# Fitting a Helical Minibinder to a MuT/NUDIX Protein

The site on this MuT/NUDIX protein spanned helices and strands, with nonpolar, polar and charged side chains lying close together. A binder had to cover the nonpolar groups without stranding the polar ones or crowding the backbone.

Target sequence: MLKIRKRRRSTAIIETPRGILVVAGRRGLYVLPGGGTNKGESITQAIVRELKEETGLIVTGARFLFEHAGHVQRAYSGIYFKDYHTVYLIKASGIARPLNEVKYINYYSPDSEIKLSRTTKEIIDRFYEFKRTII

Starting binder, 86 residues: QDTEEEAEEYREEAEELLQEVLKLVAEAAELGSAHASFFENMLKEFLKDAEDGSLTPREQYQTLKAIVDIMKDFLEEEAKKARRQQ

Folding the sequences together gives this model.
Amino acid sequence: MLKIRKRRRSTAIIETPRGILVVAGRRGLYVLPGGGTNKGESITQAIVRELKEETGLIVTGARFLFEHAGHVQRAYSGIYFKDYHTVYLIKASGIARPLNEVKYINYYSPDSEIKLSRTTKEIIDRFYEFKRTII
Amino acid sequence: QDTEEEAEEYREEAEELLQEVLKLVAEAAELGSAHASFFENMLKEFLKDAEDGSLTPREQYQTLKAIVDIMKDFLEEEAKKARRQQ
């Protein structure tokens, strides 16, 4: 039986007047900020830590949106994995800047020419659908 | 979608977390924390969302859990800074 490692990820949607905050490493593929939990860390503690580490932003509010299953992927090591995202609508203070592994920051809107990962595109589309039904 | 039993369990857990949020808001105000207004705003926004029916019991639980964790992080960082200044 193929063994697939499940990875729990905390994932932030941060709306600004410029669009939804997205981040990229050296390859220039944009993803929503966030990441995995450290040992003994809750999923919410992970998003607070990851945002500070990646952008310097300080979380000041959160609302749970939905869970989103990513796609099965193969690591360079040959291990199969699937990310499971807990997605929050996040309010943050400060000026976002690229820190540590993040090399680029951008703001996504439907008219953007920003290259998003497949999963980030799916999450953002679900968020826009959520807003359309509420607003 | 949650069953009726699951929804009731989430309501009970959310109520416990809401009590913890209320305690944390009061604690920040008593300490004169610079973050007291953020705590009050997070509580206010949660109550608005819960009242207008936009959150299921499970979503209320998950949001309150996030709020508690954020509030505790702010208070712990404040305590660390106070000790370093002594």
């Amino acid at each position: 039986m193929l063994k697939i490692r499940k990875r729990r990820r905390s994932t932030a949607i941060i709306e600004t007047p410029r669009g939804i905050l997205v981040v990229a490493g050296r390859r220039g593929l944009y993803v929503l900020p966030g990441g995995g939990t450290n040992k003994g860390e809750s999923i919410t503690q992970a998003i607070v830590r990851e945002l500070k580490e990646e952008t310097g932003l300080i979380v000041t509010g959160a609302r749970f949106l939905f869970e989103h299953a990513g796609h099965v992927q193969r690591a360079y090591s040959g291990i199969y994995f699937k990310d499971y995202h807990t997605v929050y609508l996040i309010k943050a203070s400060g000026i976002a800047r690229p820190l540590n592994e993040v090399k680029y920051i951008n703001y996504y809107s439907p008219d953007s020419e920003i290259k998003l990962s497949r999963t980030t595109k799916e999450i953002i589309d679900r968020f826009y659908e959520f807003k359309r039904t509420i607003i | 979608q949650d069953t009726e039993e699951e929804a009731e369990e989430y309501r009970e857990e959310a109520e416990e977390l809401l009590q913890e949020v209320l305690k944390l808001v009061a604690e920040a105000a008593e300490l004169g924390s610079a973050h007291a207004s953020f705590f009050e705003n997070m509580l206010k926004e949660f109550l608005k969302d819960a009242e207008d029916g936009s959150l299921t019991p499970r979503e209320q639980y998950q949001t309150l859990k996030a709020i508690v964790d954020i509030m505790k992080d702010f208070l712990e960082e404040e305590a660390k800074k106070a000790r370093r200044q002594q």

Every structure and outcome here was computed, and no affinity was measured. Each step altered the template, meaning the best design so far. Substitutions always refer to the binder, and target residues are identified as such.

## Step 1: D69Q

D69, in helix 3, had no assignable contacts because the starting binder could not be placed reliably. With glutamine, predicted binding was reduced. The placement remained uncertain, leaving no structural explanation, and the starting design stayed the template.

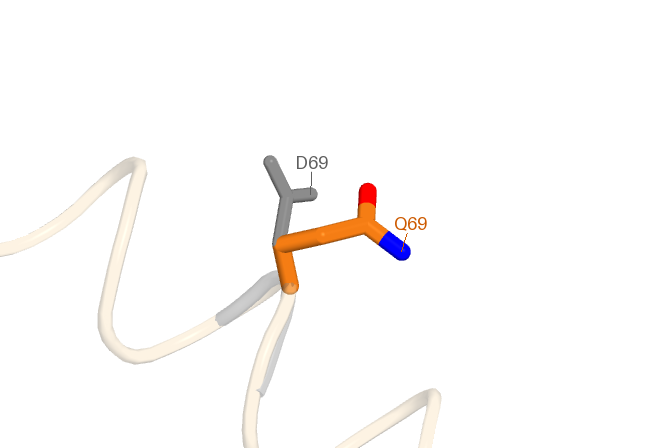
D69Q, with the old binder laid onto the new pose and no target residue close enough to draw; close-ups show old side chains gray, new ones orange and target residues blue. The close-ups each come from a single predicted structure, whose polar contacts are dashed; the text counts only contacts that most of the models share.

## Step 2: Q62M

Q62, also in helix 3, likewise had no known partner. Methionine greatly improved predicted binding, and this variant became the template. The binder now had a well-defined pose, with M62 against target F64. A flexible, nonpolar side chain probably suited that aromatic surface better than an amide.

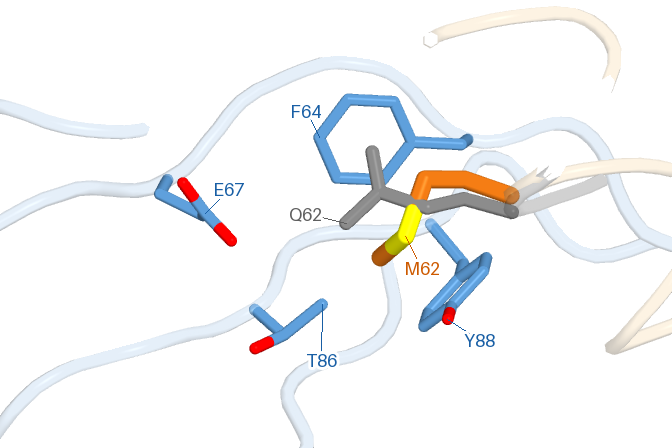
Q62M with target F64, E67, T86 and Y88.

## Step 3: E45H

E45, in helix 2, lay against target K91 and formed a salt bridge with it. The modelled interface deteriorated with histidine, which was discarded. H45 kept no steady contact, and binder D69 switched from packing against target T44 to hydrogen bonding with it. Losing both packing and charge pairing at the lysine may have contributed.

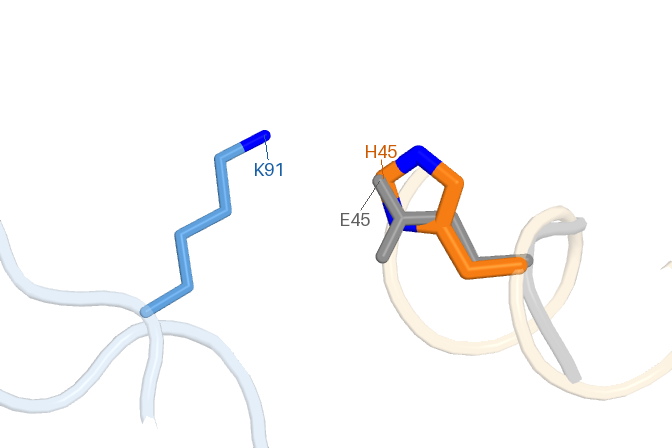
E45H with target K91.

## Step 4: R58L

R58, in helix 3, formed a salt bridge with target E67. Predicted affinity was lower with leucine, so arginine stayed. L58 found no lasting partner, suggesting that this position benefited from a long, positively charged side chain.

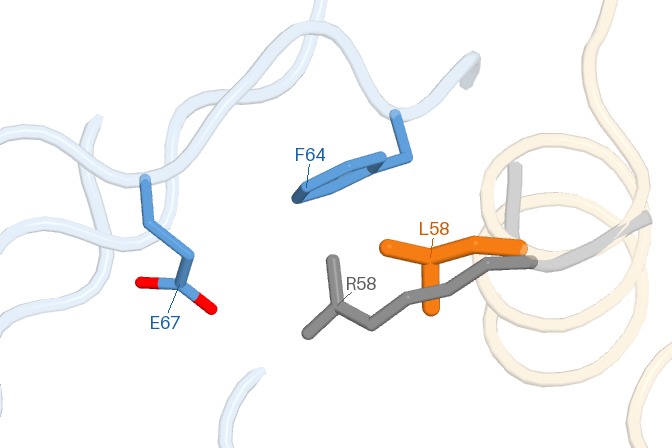
R58L with target F64 and E67.

## Step 5: E45D/A66G

E45 paired with target K91, while A66, in helix 3, rested against target T44 and Y88. The modelled interface improved, and both substitutions entered the template.

D45 preserved the salt bridge, and the G66 backbone hydrogen bonded to target T44. Binder M62 gained a backbone hydrogen bond to target Y88, while binder D69 shifted its packing from target T44 to Q45. Removing a methyl group may have let the helix settle closer, but neither substitution was tested alone.

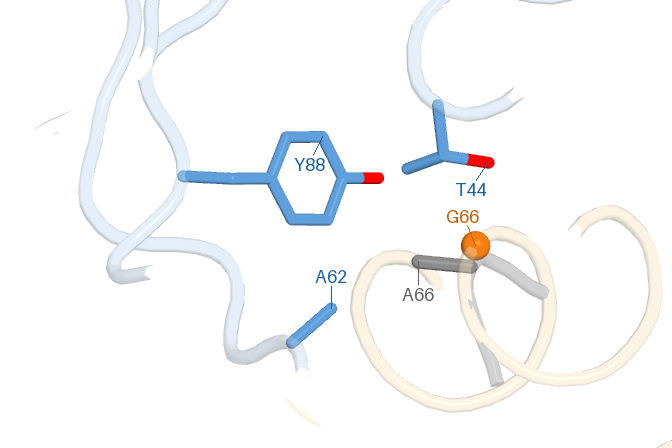
A66G with target T44, A62 and Y88.

## Step 6: D69W

D69 hydrogen bonded to target S42 and touched both S42 and Q45. Tryptophan sharply reduced predicted binding and was rejected. The binder could no longer be placed with confidence, plausibly because the bulky indole did not fit this polar patch.

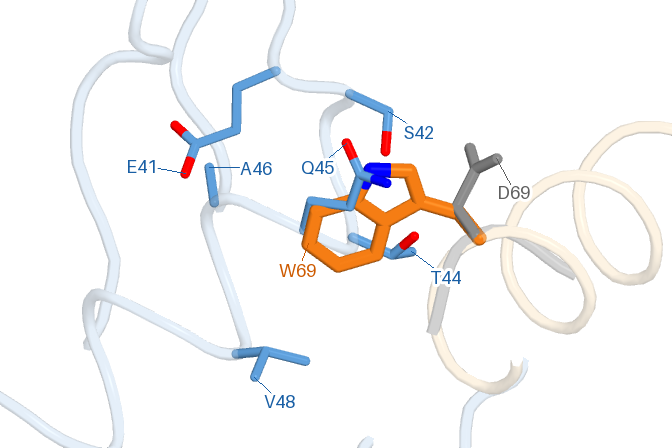
D69W laid onto the earlier pose, with target E41, S42, T44, Q45, A46 and V48.

## Step 7: F38L

F38, in helix 2, leaned on target T60. Predicted binding was essentially unchanged with leucine, and the template stood. L38 still touched T60, and binder I70 gained contact with target G61. An aromatic ring appeared unnecessary here.

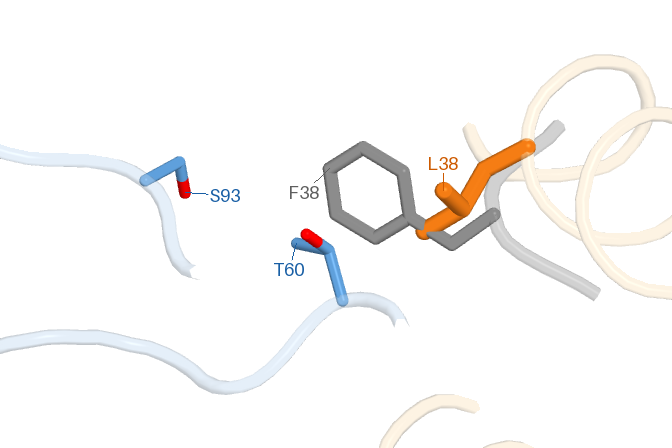
F38L with target T60 and S93.

## Step 8: F38P

The same phenylalanine, resting on target T60, was replaced by proline. Predicted affinity stayed about level, and F38 was retained. P38 only grazed T60. Since even a residue that often disturbs helices was tolerated, this contact probably contributed little.

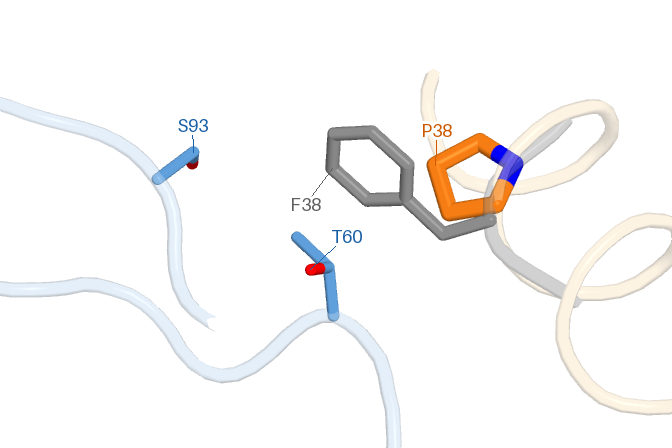
F38P with target T60 and S93.

## Step 9: M62E

M62 packed against target F64, with its backbone hydrogen bonded to target Y88. With glutamate, the modelled interface deteriorated badly, and methionine was kept. E62 made both contacts, so their presence could not explain the difference. Placing a charge against an aromatic ring, near the acidic target E67, was probably costly.

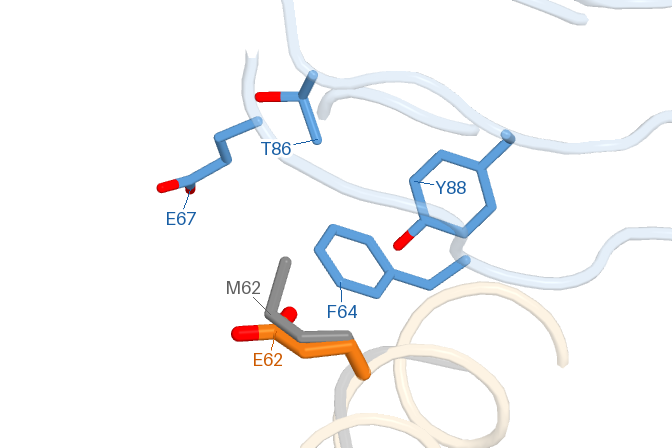
M62E with target F64, E67, T86 and Y88.

## Step 10: M62I

Isoleucine next replaced the methionine that met target F64 and Y88. Predicted affinity was much lower, and the variant was dropped. No reliable pose emerged. Nonpolar character alone seemed insufficient, perhaps because β-branched isoleucine lacked methionine's reach and flexibility.

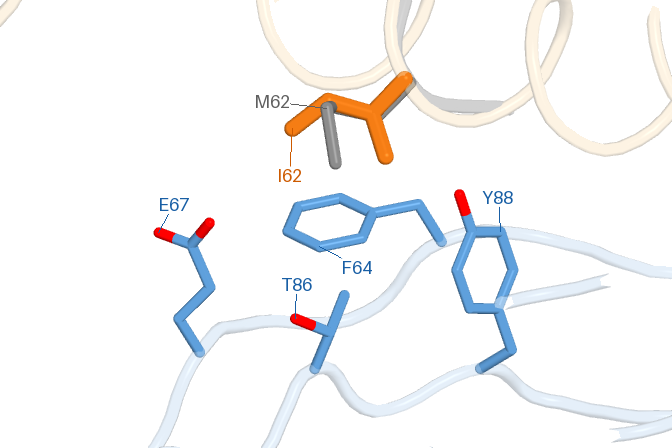
M62I laid onto the earlier pose, with target F64, E67, T86 and Y88.

## Step 11: M62F/D69T

This step altered both M62, which met target F64 and Y88, and D69, which met target S42 and Q45. Predicted binding was greatly reduced, and neither substitution was kept. The binder's placement became uncertain. A rigid ring at 62 or the missing carboxylate at 69 could have been responsible, but their effects could not be separated.

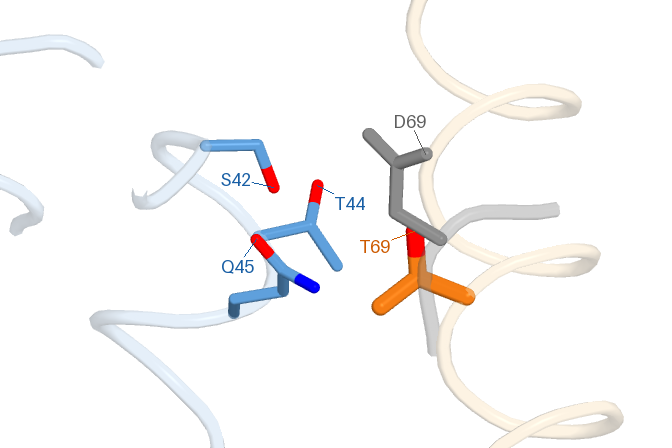
D69T with target S42, T44 and Q45.

## Step 12: D73N

D73, in helix 3, touched target Q45. Asparagine left predicted binding about the same and was not adopted. N73 merely brushed target V48, while binder I70 picked up contact with target A62. The negative charge at 73 appeared dispensable.

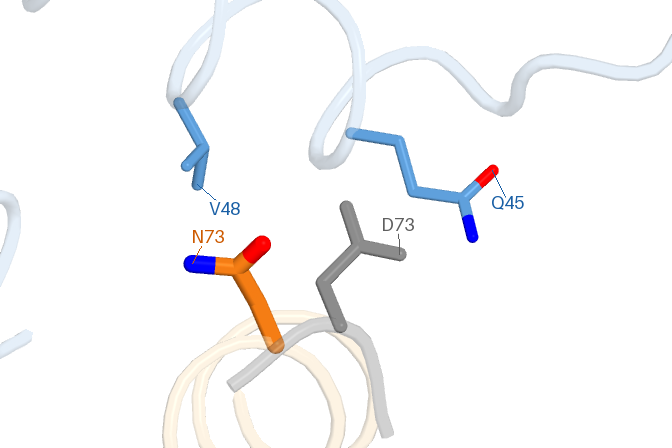
D73N with target Q45 and V48.

## Step 13: G66K

G66 hydrogen bonded through its backbone to target T44. The modelled interface deteriorated severely with lysine, so glycine remained. The variant had no dependable pose. Where the helix approached the target so closely, there was probably no room for a long, charged side chain.

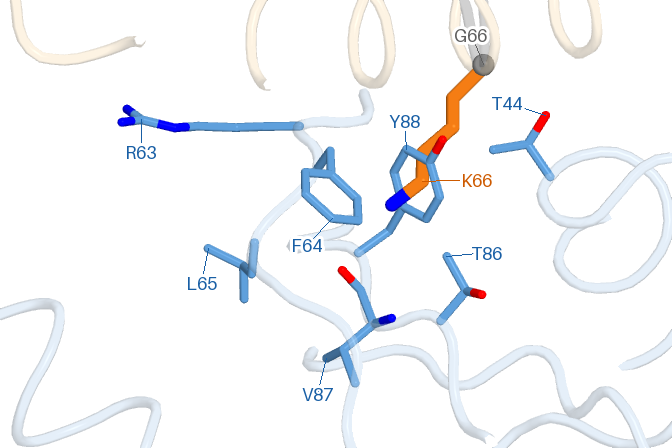
G66K laid onto the earlier pose, with target T44, R63, F64, L65, T86, V87 and Y88.

## Step 14: F38Y/D45N

F38 touched target T60, and D45 paired with target K91. Together, the substitutions left predicted affinity roughly unchanged, and the template was retained. Y38 kept the T60 contact and added a hydrogen bond to target S93, whereas N45 had no steady partner. Either the gain offset the loss or both mattered little. The salt bridge was not indispensable in this combination.

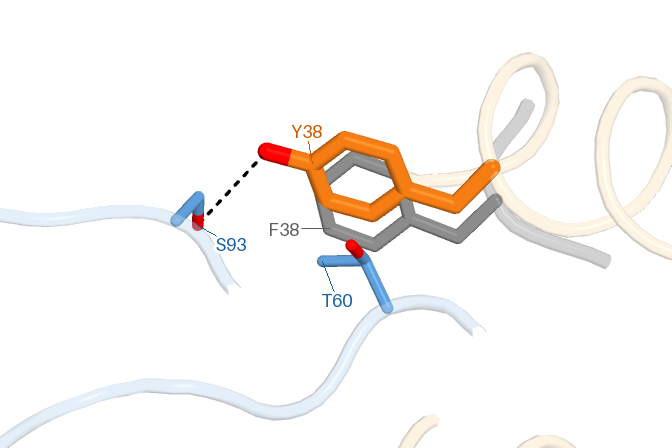
F38Y with target T60 and S93.

## Step 15: I70L

I70, in helix 3, sat against target T44 and V48. Predicted binding was reduced with leucine, which was set aside. L70 kept T44 but exchanged V48 for target V59. The two residues are isomers, so the position of the branch probably determined the fit.

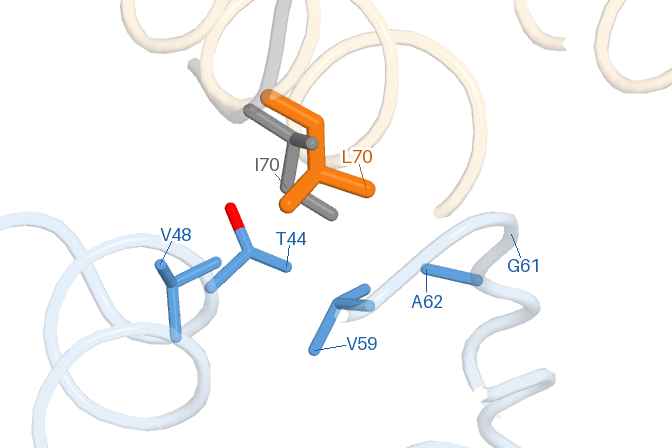
I70L with target T44, V48, V59, G61 and A62.

## Step 16: D69Q

The substitution from step 1 recurred, now with D69 hydrogen bonded to target S42 and touching S42 and Q45. Predicted affinity was again lower, and aspartate stayed. Q69 hydrogen bonded to target S42 and T44 but lost the earlier packing. A compact carboxylate apparently fitted better than a longer amide, despite the new hydrogen bond.

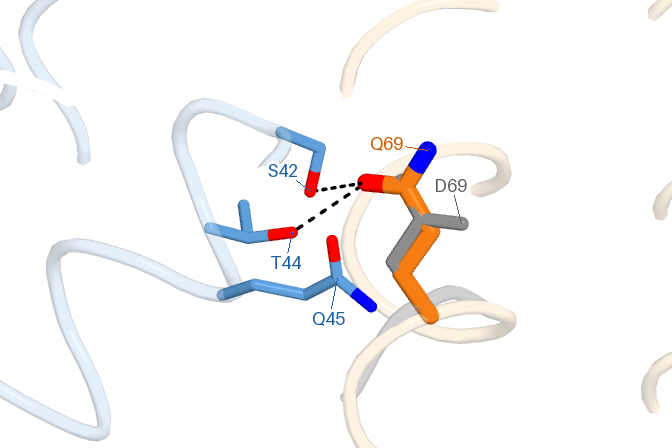
D69Q with target S42, T44 and Q45.

## Step 17: F74Y

F74, in helix 3, packed against target V59. Tyrosine improved predicted binding and joined the template. Y74 rested on target V48 and hydrogen bonded to the backbone of V59. The added hydroxyl probably satisfied an available polar group on the strand while the ring still covered nonpolar surface.

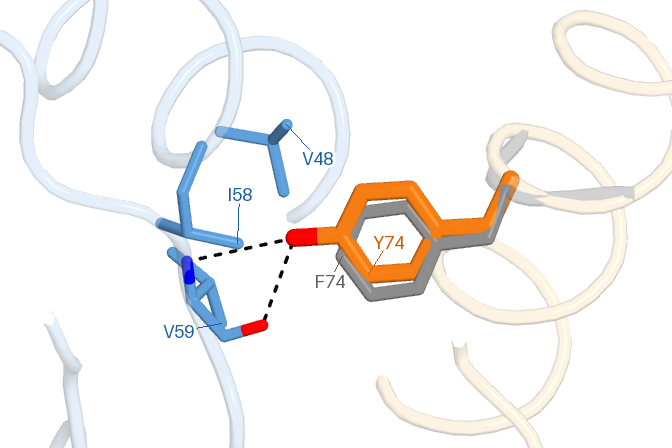
F74Y with target V48, I58 and V59.

## Step 18: L55M/D73L

L55, in a binder loop, touched target R63, and D73 touched target Q45. The modelled interface was effectively unchanged in quality, so the pair was not carried forward. M55 still met R63, and L73 reached target V48 as well as Q45, but binder S54 lost its backbone hydrogen bond to R63. The added packing may have balanced that loss.

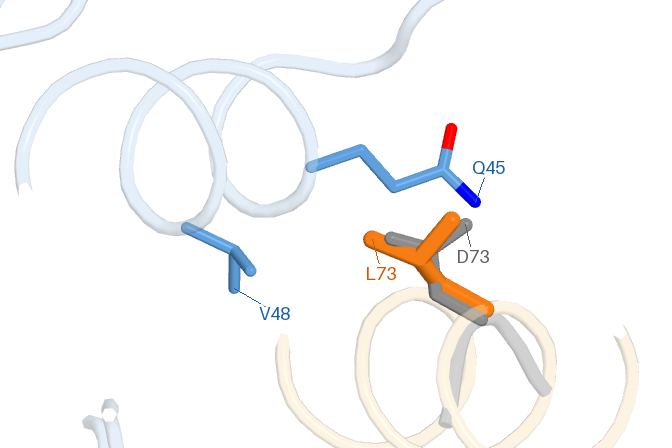
D73L with target Q45 and V48.

## The resulting design

The best design came from step 17 and carried E45D/Q62M/A66G/F74Y. Its pose was confidently modelled, and its predicted binding was far better than that of the starting binder.

Final sequence: QDTEEEAEEYREEAEELLQEVLKLVAEAAELGSAHASFFENMLKDFLKDAEDGSLTPREQYMTLKGIVDIMKDYLEEEAKKARRQQ

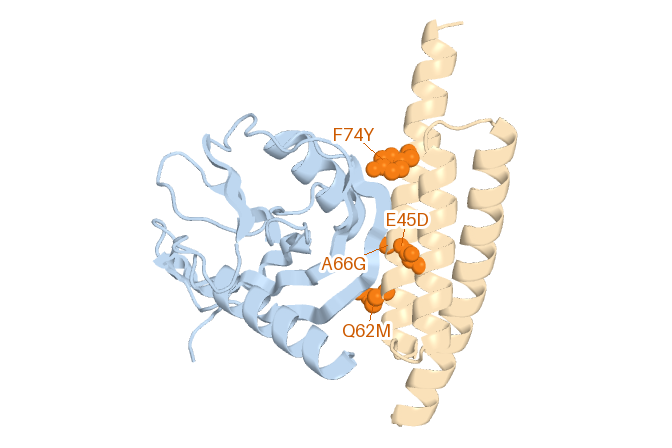
The final complex, with the target pale blue, the binder pale orange and side chains that differ from the start shown as orange spheres.

## What this target wants from a binder

The predictions favored an interface carried mainly by binder helix 3. They preferred flexible, nonpolar methionine at 62 against target F64, and minimal bulk at 66 beside target T44, although glycine was introduced only together with E45D. They also favored compact aspartate at 69 by target S42 and Q45, β-branched isoleucine at 70 against target T44 and V48, and tyrosine at 74, whose hydroxyl could reach the backbone of target V59.

Complementary charges surrounded these contacts. Binder R58 was preferred opposite target E67, while the case for an acid at 45 opposite target K91 was less firm. Binder D49 and E77 paired with target R63 and K52, respectively, but were never varied. Positions 38 and 73 were tolerant.

The predictions argued most strongly against charge or β-branching at 62, a long side chain at 66 and a bulky one at 69.